The target is a NodB homology domain-containing protein from Eubacteriales.

Target sequence: MLSILKKKKVHVTFFMTGGWIEQYPDDVKAIAAAGHELGNHSENHKQMSTLSSEECKKELMTPHKKVKKLTGIDMKVFRPPYGDYNDTLITTVRECGYSPIQWDVDTHDVDSNTLLRAI

Starting nanobody, numbered sequentially along the chain: QVQLVETGGGLVQPGGSLRLSCTASGFFYIIEELTWYRQAPGKQRELVAVIAIRGGGTNYTDSVRGRFTISRDNTKNMVYLQMNSLKPEDTAVYYCNVLGYRSWGQGTQVTVSS

Predicted structure:
């Protein structure tokens, strides 16, 4: 997949769980080195509308720290697992400096780092 | 080559059923979620159903819960949307997508009409 994106000069966002980051740390580095955006998909892929604000913060910041250690990058976009969200989750992720994203709006702009649309 | 193909749409009467299929080829890394979306004319695209590839957990938008079932065939790299008790409000083009992919397939038209 990375070779096709490089050939087309397309930059996309890869939303990763904490487990995926631990399983494929070299791929996380390769994705970043290719100029793609790294996105946060929680630590454990839970339905986060069932979690407290403190639990949501842990699910968000644990994979944040893993990526920071691997790449030096602070992730800024978050996709809720299952597309499941409530006001508590949205408030919590914004307080952590994140933009919550529900769906992708643009992959035809090959000259820019296009962000996914916020919720 | 990365490709999303939706099939199984058609014209049905209210109360009818359809089964949509999604083939997601060229995704060789572990994909966290596969999602069905729909878009009716003049409306924003909306999430319909999600399946987690690991563990098989699912979620649905409220308007389809209990009527639609998302499932995966572990042997065929296929994801399905079983749509029962269809209503005119379910009329839309249905799309599947994998998490983080920014391009869409052609979709499959579902029309629920008398």
């Amino acid at each position: 997949m990375l070779s096709i994106l490089k050939k087309k000069k397309v930059h996309v966002t890869f939303f990763m769980t904490g487990g995926w980051i631990e399983q494929y740390p070299d791929d996380v580095k390769a994705i970043a080195a290719a100029g793609h955006e790294l996105g946060n998909h929680s630590e454990n892929h839970k339905q986060m509308s069932t979690l407290s604000s403190e639990e949501c913060k842990k699910e968000l910041m644990t994979p944040h720290k893993k990526v920071k250690k691997l790449t030096g990058i602070d992730m800024k976009v978050f996709r809720p697992p299952y597309g499941d969200y409530n006001d508590t989750l949205i408030t919590t992720v914004r307080e952590c400096g994140y933009s919550p994203i529900q769906w992708d709006v643009d992959t035809h702009d090959v000259d820019s780092n296009t962000l996914l649309r916020a919720i | 080559q990365v490709q999303l193909v939706e099939t199984g749409g058609g014209l049905v009467q209210p109360g009818g059923s359809l089964r949509l299929s999604c083939t997601a080829s060229g995704f060789f890394y572990i994909i966290e979620e596969l999602t069905w979306y729909r878009q009716a004319p003049g409306k924003q695209r909306e999430l319909v159903a999600v399946i987690a590839i690991r563990g098989g957990g699912t979620n649905y938008t409220d308007s389809v819960r209990g009527r639609f079932t998302i499932s995966r065939d572990n042997t065929k790299n296929m994801v399905y949307l079983q749509m029962n008790s269809l209503k005119p409000e379910d009329t839309a083009v249905y799309y599947c997508n994998v998490l983080g992919y920014r391009s869409w397939g052609q979709g499959t038209q579902v029309t629920v009409s008398s």

Structures and outcomes here are computed: a prediction, not an assay, decides each verdict.

Problem 1. What does p.Arg54Gly, in CDR2, do to the starting nanobody, our first template?

Solution. It is predicted to impair binding, so the template stays. Arg54 hydrogen-bonds to target Gln23, and glycine has no side chain to do so. The variant cannot be placed reliably, so blaming the missing bond is an inference.

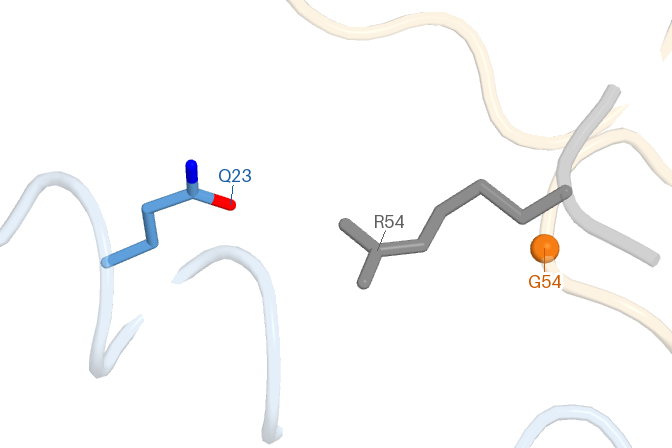
The change p.Arg54Gly beside target Gln23, with the old side chain in gray, the new in orange and target residues in blue. These views use one predicted model apiece and draw its polar contacts as dashes; only those that persist from model to model count as bonds in the text.

Problem 2. How does p.Gly57Leu, also in CDR2, fare?

Solution. It comes out far behind in the prediction and is dropped. Gly57 only grazes target Tyr82, and the leucine variant finds no dependable pose. There may be little room here, or the loop may need glycine's flexibility.

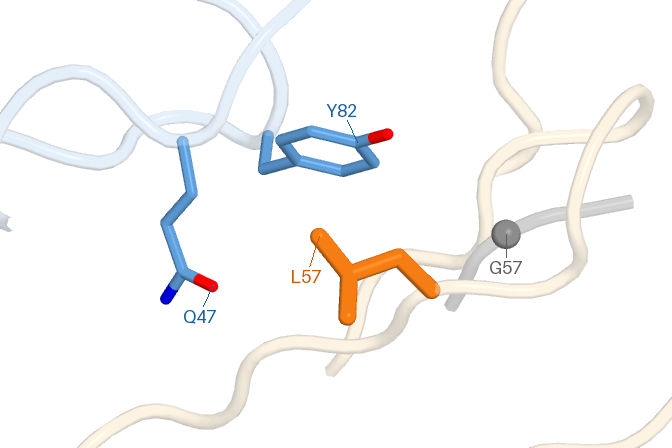
The change p.Gly57Leu near target Gln47 and Tyr82.

Problem 3. What happens when p.Ala52Tyr in CDR2 accompanies p.Leu99Met in CDR3?

Solution. The pair is expected to reduce affinity sharply and is discarded. Ala52 rests against target Tyr82, and Leu99 against target Phe15, His41 and Arg79. Tyrosine adds bulk and methionine is more flexible than leucine, but the fit is too uncertain to show which matters.

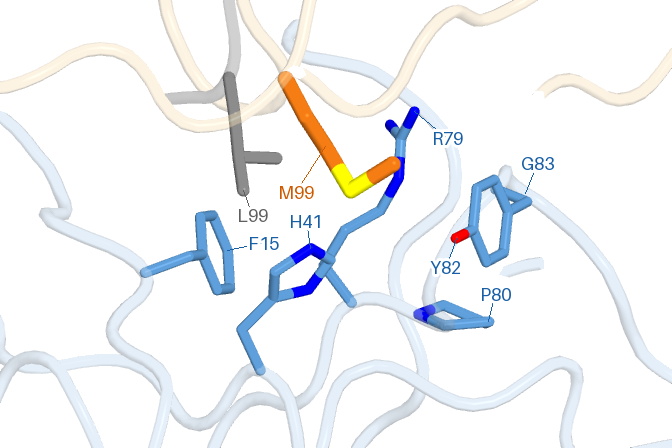
The change p.Leu99Met among target Phe15, His41 and Arg79.

Problem 4. What is the effect of p.Glu32Leu in CDR1?

Solution. The variant is far inferior by the score, and the template stands. Glu32 hydrogen-bonds to target Thr17 and lies against target His41. Leucine's side chain cannot form that bond, which may explain why no convincing complex emerges.

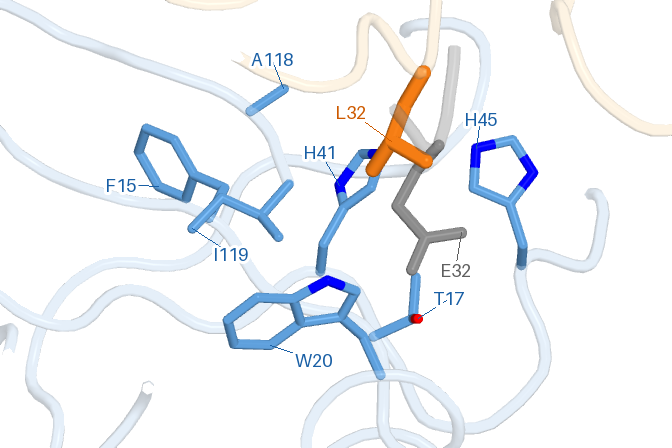
The change p.Glu32Leu near target Thr17, Trp20 and His41.

Problem 5. How does p.Tyr29Val, in CDR1, compare with the template?

Solution. The two finish about level in the prediction, so Tyr29 stays. Tyrosine leans on target Trp20, whereas valine touches target Met1. Binder Glu32 now meets Trp20, and binder Tyr101 meets target Val12, perhaps making up for the lost ring.

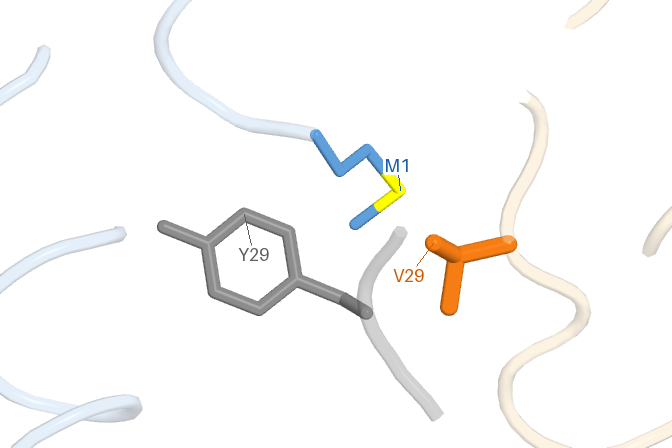
The change p.Tyr29Val with target Met1.

Problem 6. What follows from p.Asn59Asp in CDR2?

Solution. Predicted binding is greatly impaired, and Asn59 is retained. The asparagine lies against target Tyr82, while the variant has no trustworthy placement. Aspartate is similar in shape, so its negative charge is the likely difficulty, possibly because target Asp84 is nearby.

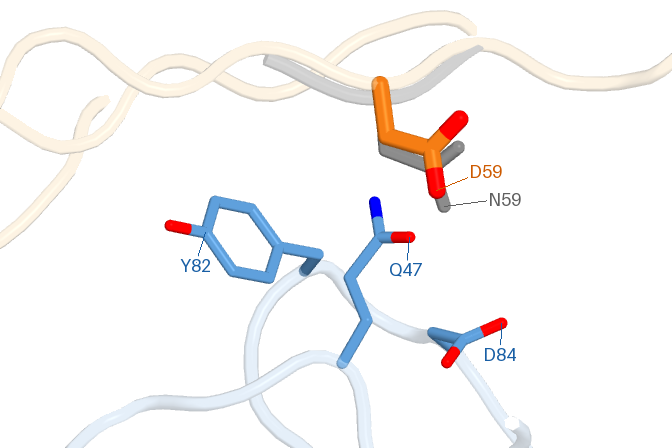
The change p.Asn59Asp near target Gln47, Tyr82 and Asp84.

Problem 7. What does p.Leu99Phe do in CDR3?

Solution. It is expected to reduce affinity greatly and is set aside. Leu99 fits against target Phe15, His41 and Arg79, and with phenylalanine the pose becomes uncertain. Both residues are hydrophobic, so size and shape probably count here, a reading compatible with the methionine variant in round 3.

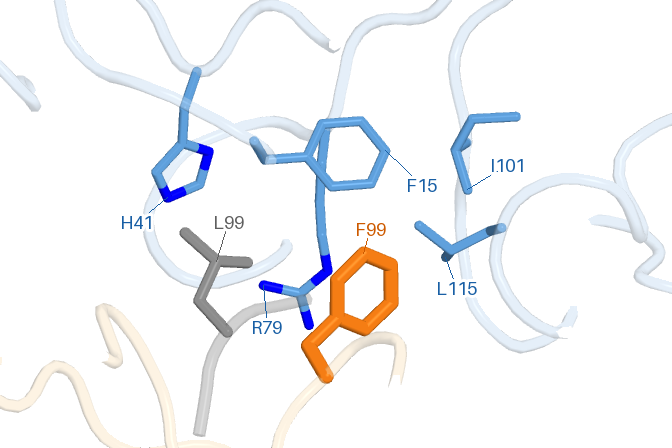
The change p.Leu99Phe among target Phe15, His41 and Arg79.

Problem 8. How do p.Phe28Leu in CDR1 and p.Gly100Arg in CDR3 perform together?

Solution. They fall far behind in the prediction, and neither is kept. Phe28 contacts target Met1, while Gly100 skims target Thr13, Phe15 and Asp104. A long, charged arginine could crowd that surface, but there is no reliable structure, and the two effects cannot be separated.

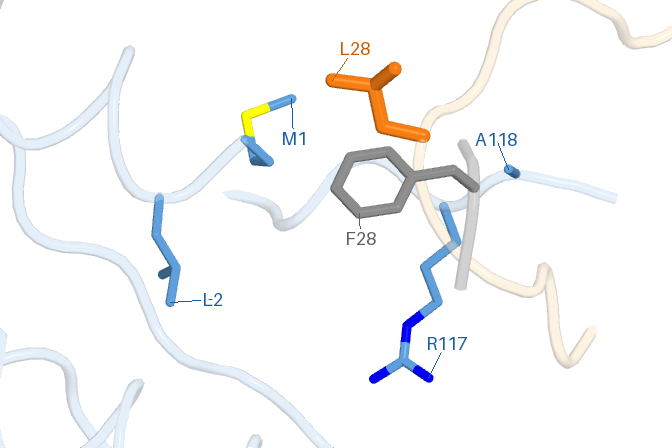
The change p.Phe28Leu near target Met1 and Leu2.

Problem 9. What is the outcome of p.Glu32Thr in CDR1?

Solution. It is predicted to impair binding, leaving the template unchanged. Threonine can hydrogen-bond but may be too short to reach target Thr17 as Glu32 does. Its pose is unresolved, though rounds 4 and 9 together suggest a need for both length and polarity.

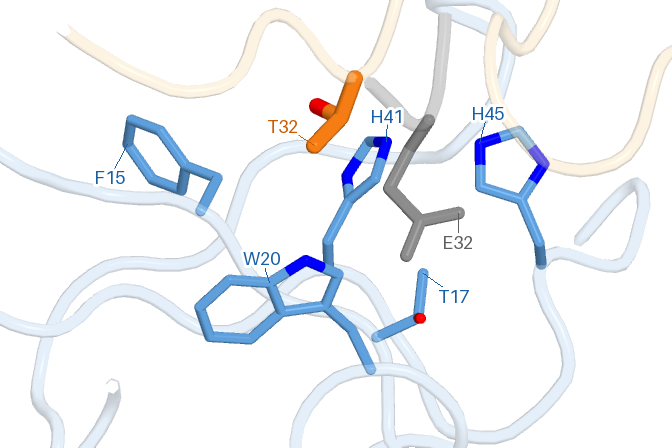
The change p.Glu32Thr near target Thr17, Trp20 and His41.

Problem 10. Where does p.Phe27Val, in CDR1, leave the design?

Solution. Expected affinity is essentially unchanged, and the template keeps Phe27. Both side chains touch target Met1, so a smaller hydrophobic group appears sufficient for this contact.

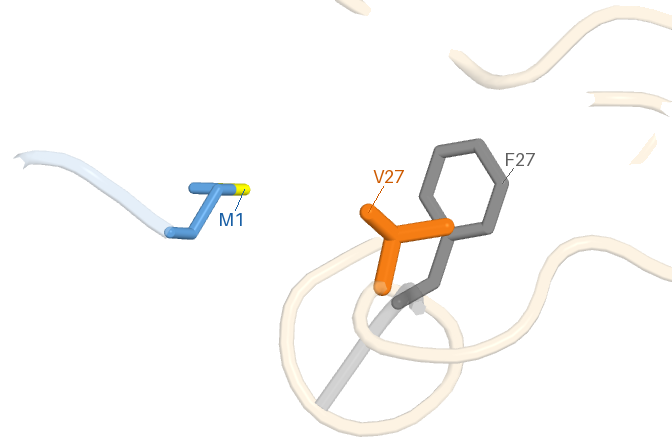
The change p.Phe27Val beside target Met1.

Problem 11. What results from combining p.Phe28Leu in CDR1 with p.Arg102His in CDR3?

Solution. The combination is inferior by the score and is not adopted. Phe28 touches target Met1. Arg102 forms a salt bridge with target Glu37, hydrogen-bonds to target Thr13 and lies against target Val12, Asp106 and Leu116. Histidine is shorter and mostly neutral, but with two changes and no firm pose, the cause remains open.

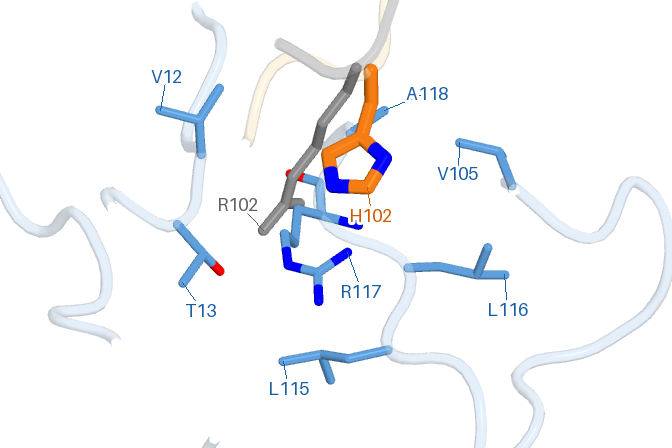
The change p.Arg102His near target Val12, Thr13 and Leu116.

Problem 12. How does CDR2 respond to p.Ala52Val with p.Arg54Leu?

Solution. Affinity is expected to fall, so both are left out. Valine adds branching where Ala52 meets target Tyr82, and leucine cannot reproduce Arg54's hydrogen bond to target Gln23. Losing that bond would agree with round 1, but the complex is poorly defined and either change could be responsible.

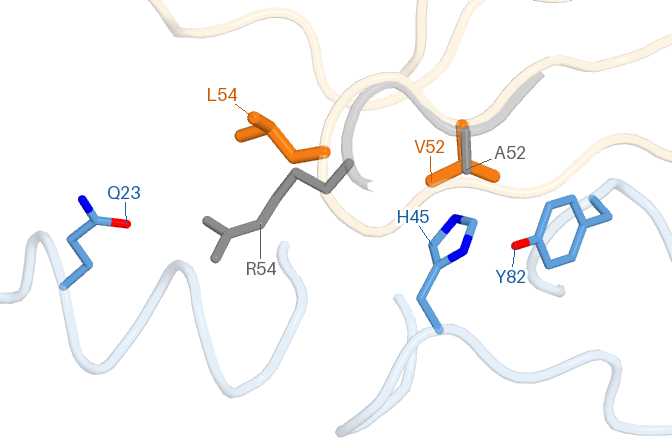
The changes p.Ala52Val and p.Arg54Leu near target Gln23, His45 and Tyr82.

Problem 13. What comes of p.Glu32Gln in CDR1 together with p.Arg102Val in CDR3?

Solution. The pair is predicted to improve binding and becomes the template. Gln32 keeps glutamate's hydrogen bond to target Thr17, adds one to that residue's backbone, and lies against target Met16 and Trp20 instead of His41. Its neutral amide has glutamate's reach and can donate as well as accept hydrogen bonds, which may suit this site.

Val102 makes no lasting contact, so Arg102's interactions, including the salt bridge to target Glu37, prove dispensable in this combination. The pose also shifts: the backbone of binder Tyr29 hydrogen-bonds to target Trp20, its ring meets target Tyr24, and binder Ile30 reaches target Met1. Neither change is tested alone, so neither can take the credit.

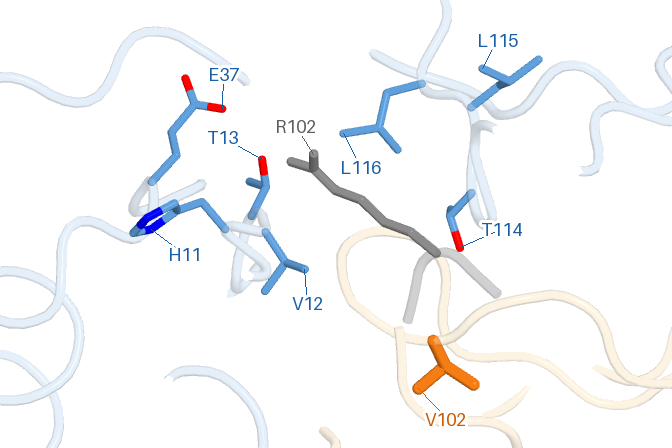
The change p.Arg102Val near target Val12, Thr13, Glu37 and Leu116.

Problem 14. What do p.Glu33Asn in CDR1 and p.Gly100Ala in CDR3 do to this template?

Solution. They come out far behind in the prediction, and the template holds. Glu33 forms a salt bridge with target Arg79 and hydrogen-bonds to target His41, His45 and the Tyr82 backbone. Shorter, uncharged asparagine probably cannot sustain this network. However, alanine also adds a methyl group where Gly100 brushes target Val12, and the uncertain pose leaves the blame unassigned.

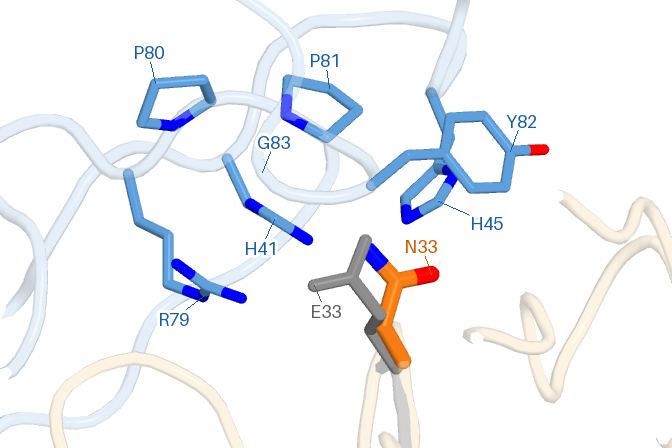
The change p.Glu33Asn among target His41, His45, Arg79 and Tyr82.

Problem 15. What difference does p.Gly55His make in CDR2?

Solution. It is expected to enhance affinity and joins the template. Gly55 has no consistent contact, whereas histidine rests against target His45 and hydrogen-bonds to its backbone. Binder Arg54 also gains contact with target Gly19, including a hydrogen bond to its backbone. These additions apparently outweigh the lost packing between binder Tyr37 and target Trp103.

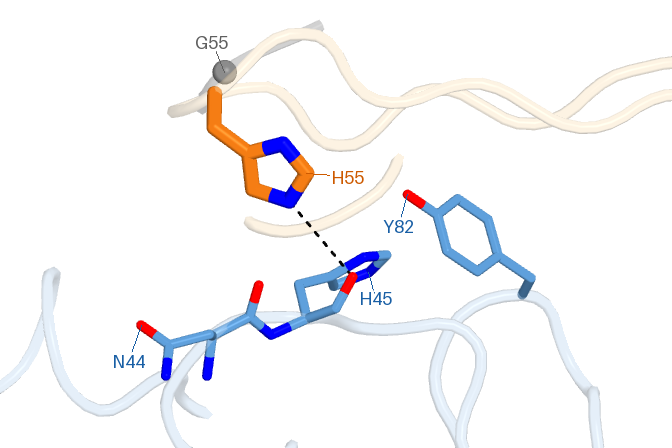
The change p.Gly55His near target Asn44, His45 and Tyr82.

Problem 16. How does p.Gly57Phe, in the same loop, fare?

Solution. It is predicted to impair binding severely, so Gly57 remains. The glycine again just skirts target Tyr82, and the variant settles into no clear pose. As with leucine in round 2, a bulky side chain may crowd the site or distort the loop.

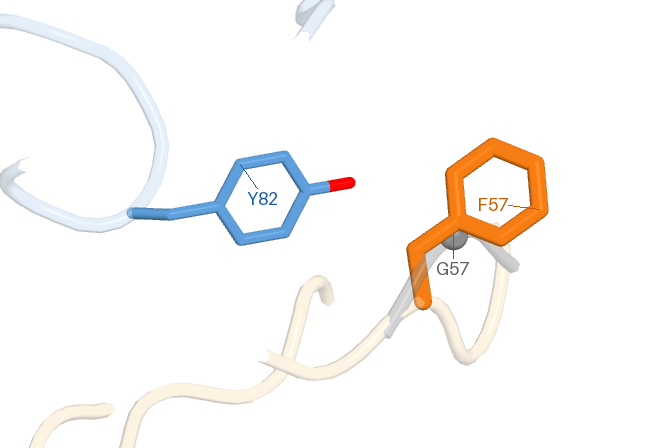
The change p.Gly57Phe beside target Tyr82.

Problem 17. What is the result of p.Tyr101Leu in CDR3?

Solution. The variant is superior by the score and takes over as the template. Leucine preserves tyrosine's packing against target Met1 and Phe14 but gives up target Val12. Binder Gln32 gains a hydrogen bond to the backbone of target Phe15. The smaller, nonpolar side chain may let the nanobody seat better against this hydrophobic patch.

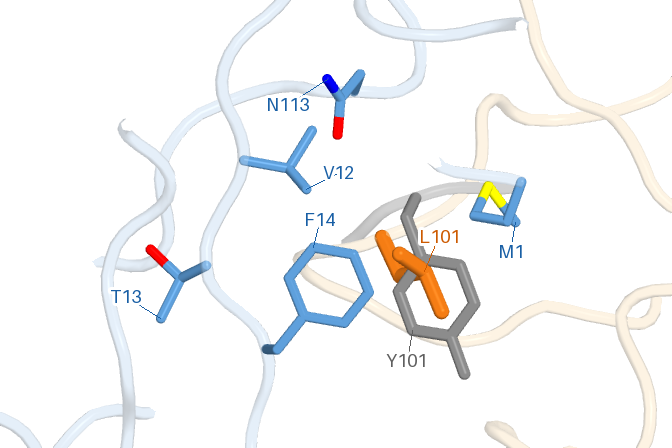
The change p.Tyr101Leu near target Met1, Val12 and Phe14.

Problem 18. What happens with p.Tyr29Ile in CDR1?

Solution. Expected affinity drops steeply, and Tyr29 is kept. The tyrosine now lies against target Trp20, Tyr24 and Asp27, hydrogen-bonding to Asp27 and, through its own backbone, to Trp20. Isoleucine lacks the ring and hydroxyl and yields no secure pose. Valine is tolerated in round 5, before these extra contacts form, so tyrosine's importance seems to depend on the template.

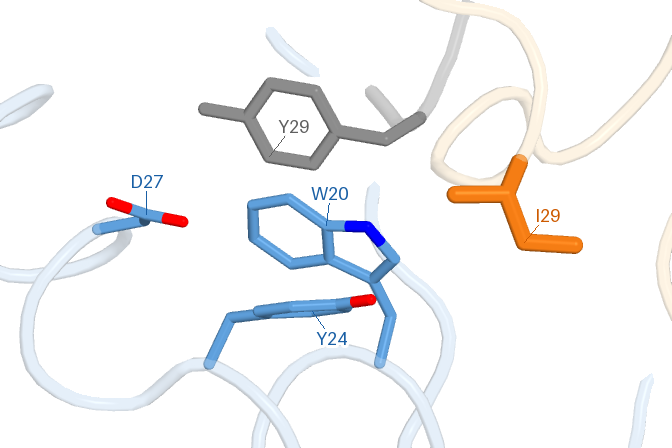
The change p.Tyr29Ile near target Trp20, Tyr24 and Asp27.

The best design is the template from round 17, carrying p.Glu32Gln, p.Gly55His, p.Tyr101Leu and p.Arg102Val. It comes out far ahead of the start in the prediction, although its modelled interface is only moderately certain.

Final sequence: QVQLVETGGGLVQPGGSLRLSCTASGFFYIIQELTWYRQAPGKQRELVAVIAIRHGGTNYTDSVRGRFTISRDNTKNMVYLQMNSLKPEDTAVYYCNVLGLVSWGQGTQVTVSS

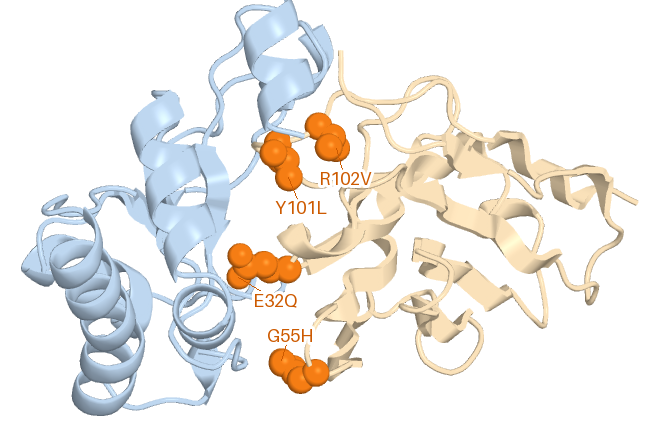
The whole final complex, with the target in pale blue, the binder in pale orange and side chains that differ from the start as orange spheres.

Against this target, the predictions favor a CDR1 with long polar side chains: Gln32 bonding to target Thr17 and the Phe15 backbone, and Glu33 engaging target His41, His45 and Arg79. In the final pose they also favor Tyr29 against target Trp20, Tyr24 and Asp27, while position 27 appears to need only a modest hydrophobic group.

In CDR2, they favor Arg54 reaching target Gly19 and Gln23, His55 bonding to the target His45 backbone, and neutral Asn59 against target Tyr82. In CDR3, they favor leucine at 99, which ends up against target Trp103, and at 101, against target Met1 and Phe14. Position 102 can do without its salt bridge, at least alongside Gln32.

The predictions argue against bulk at binder position 57, negative charge at 59, phenylalanine at 99, leucine or threonine at 32, and removing the side chain at 54. Keeping Ala52 and Gly100 small and Glu33 charged also looks prudent, though that evidence comes only from paired changes.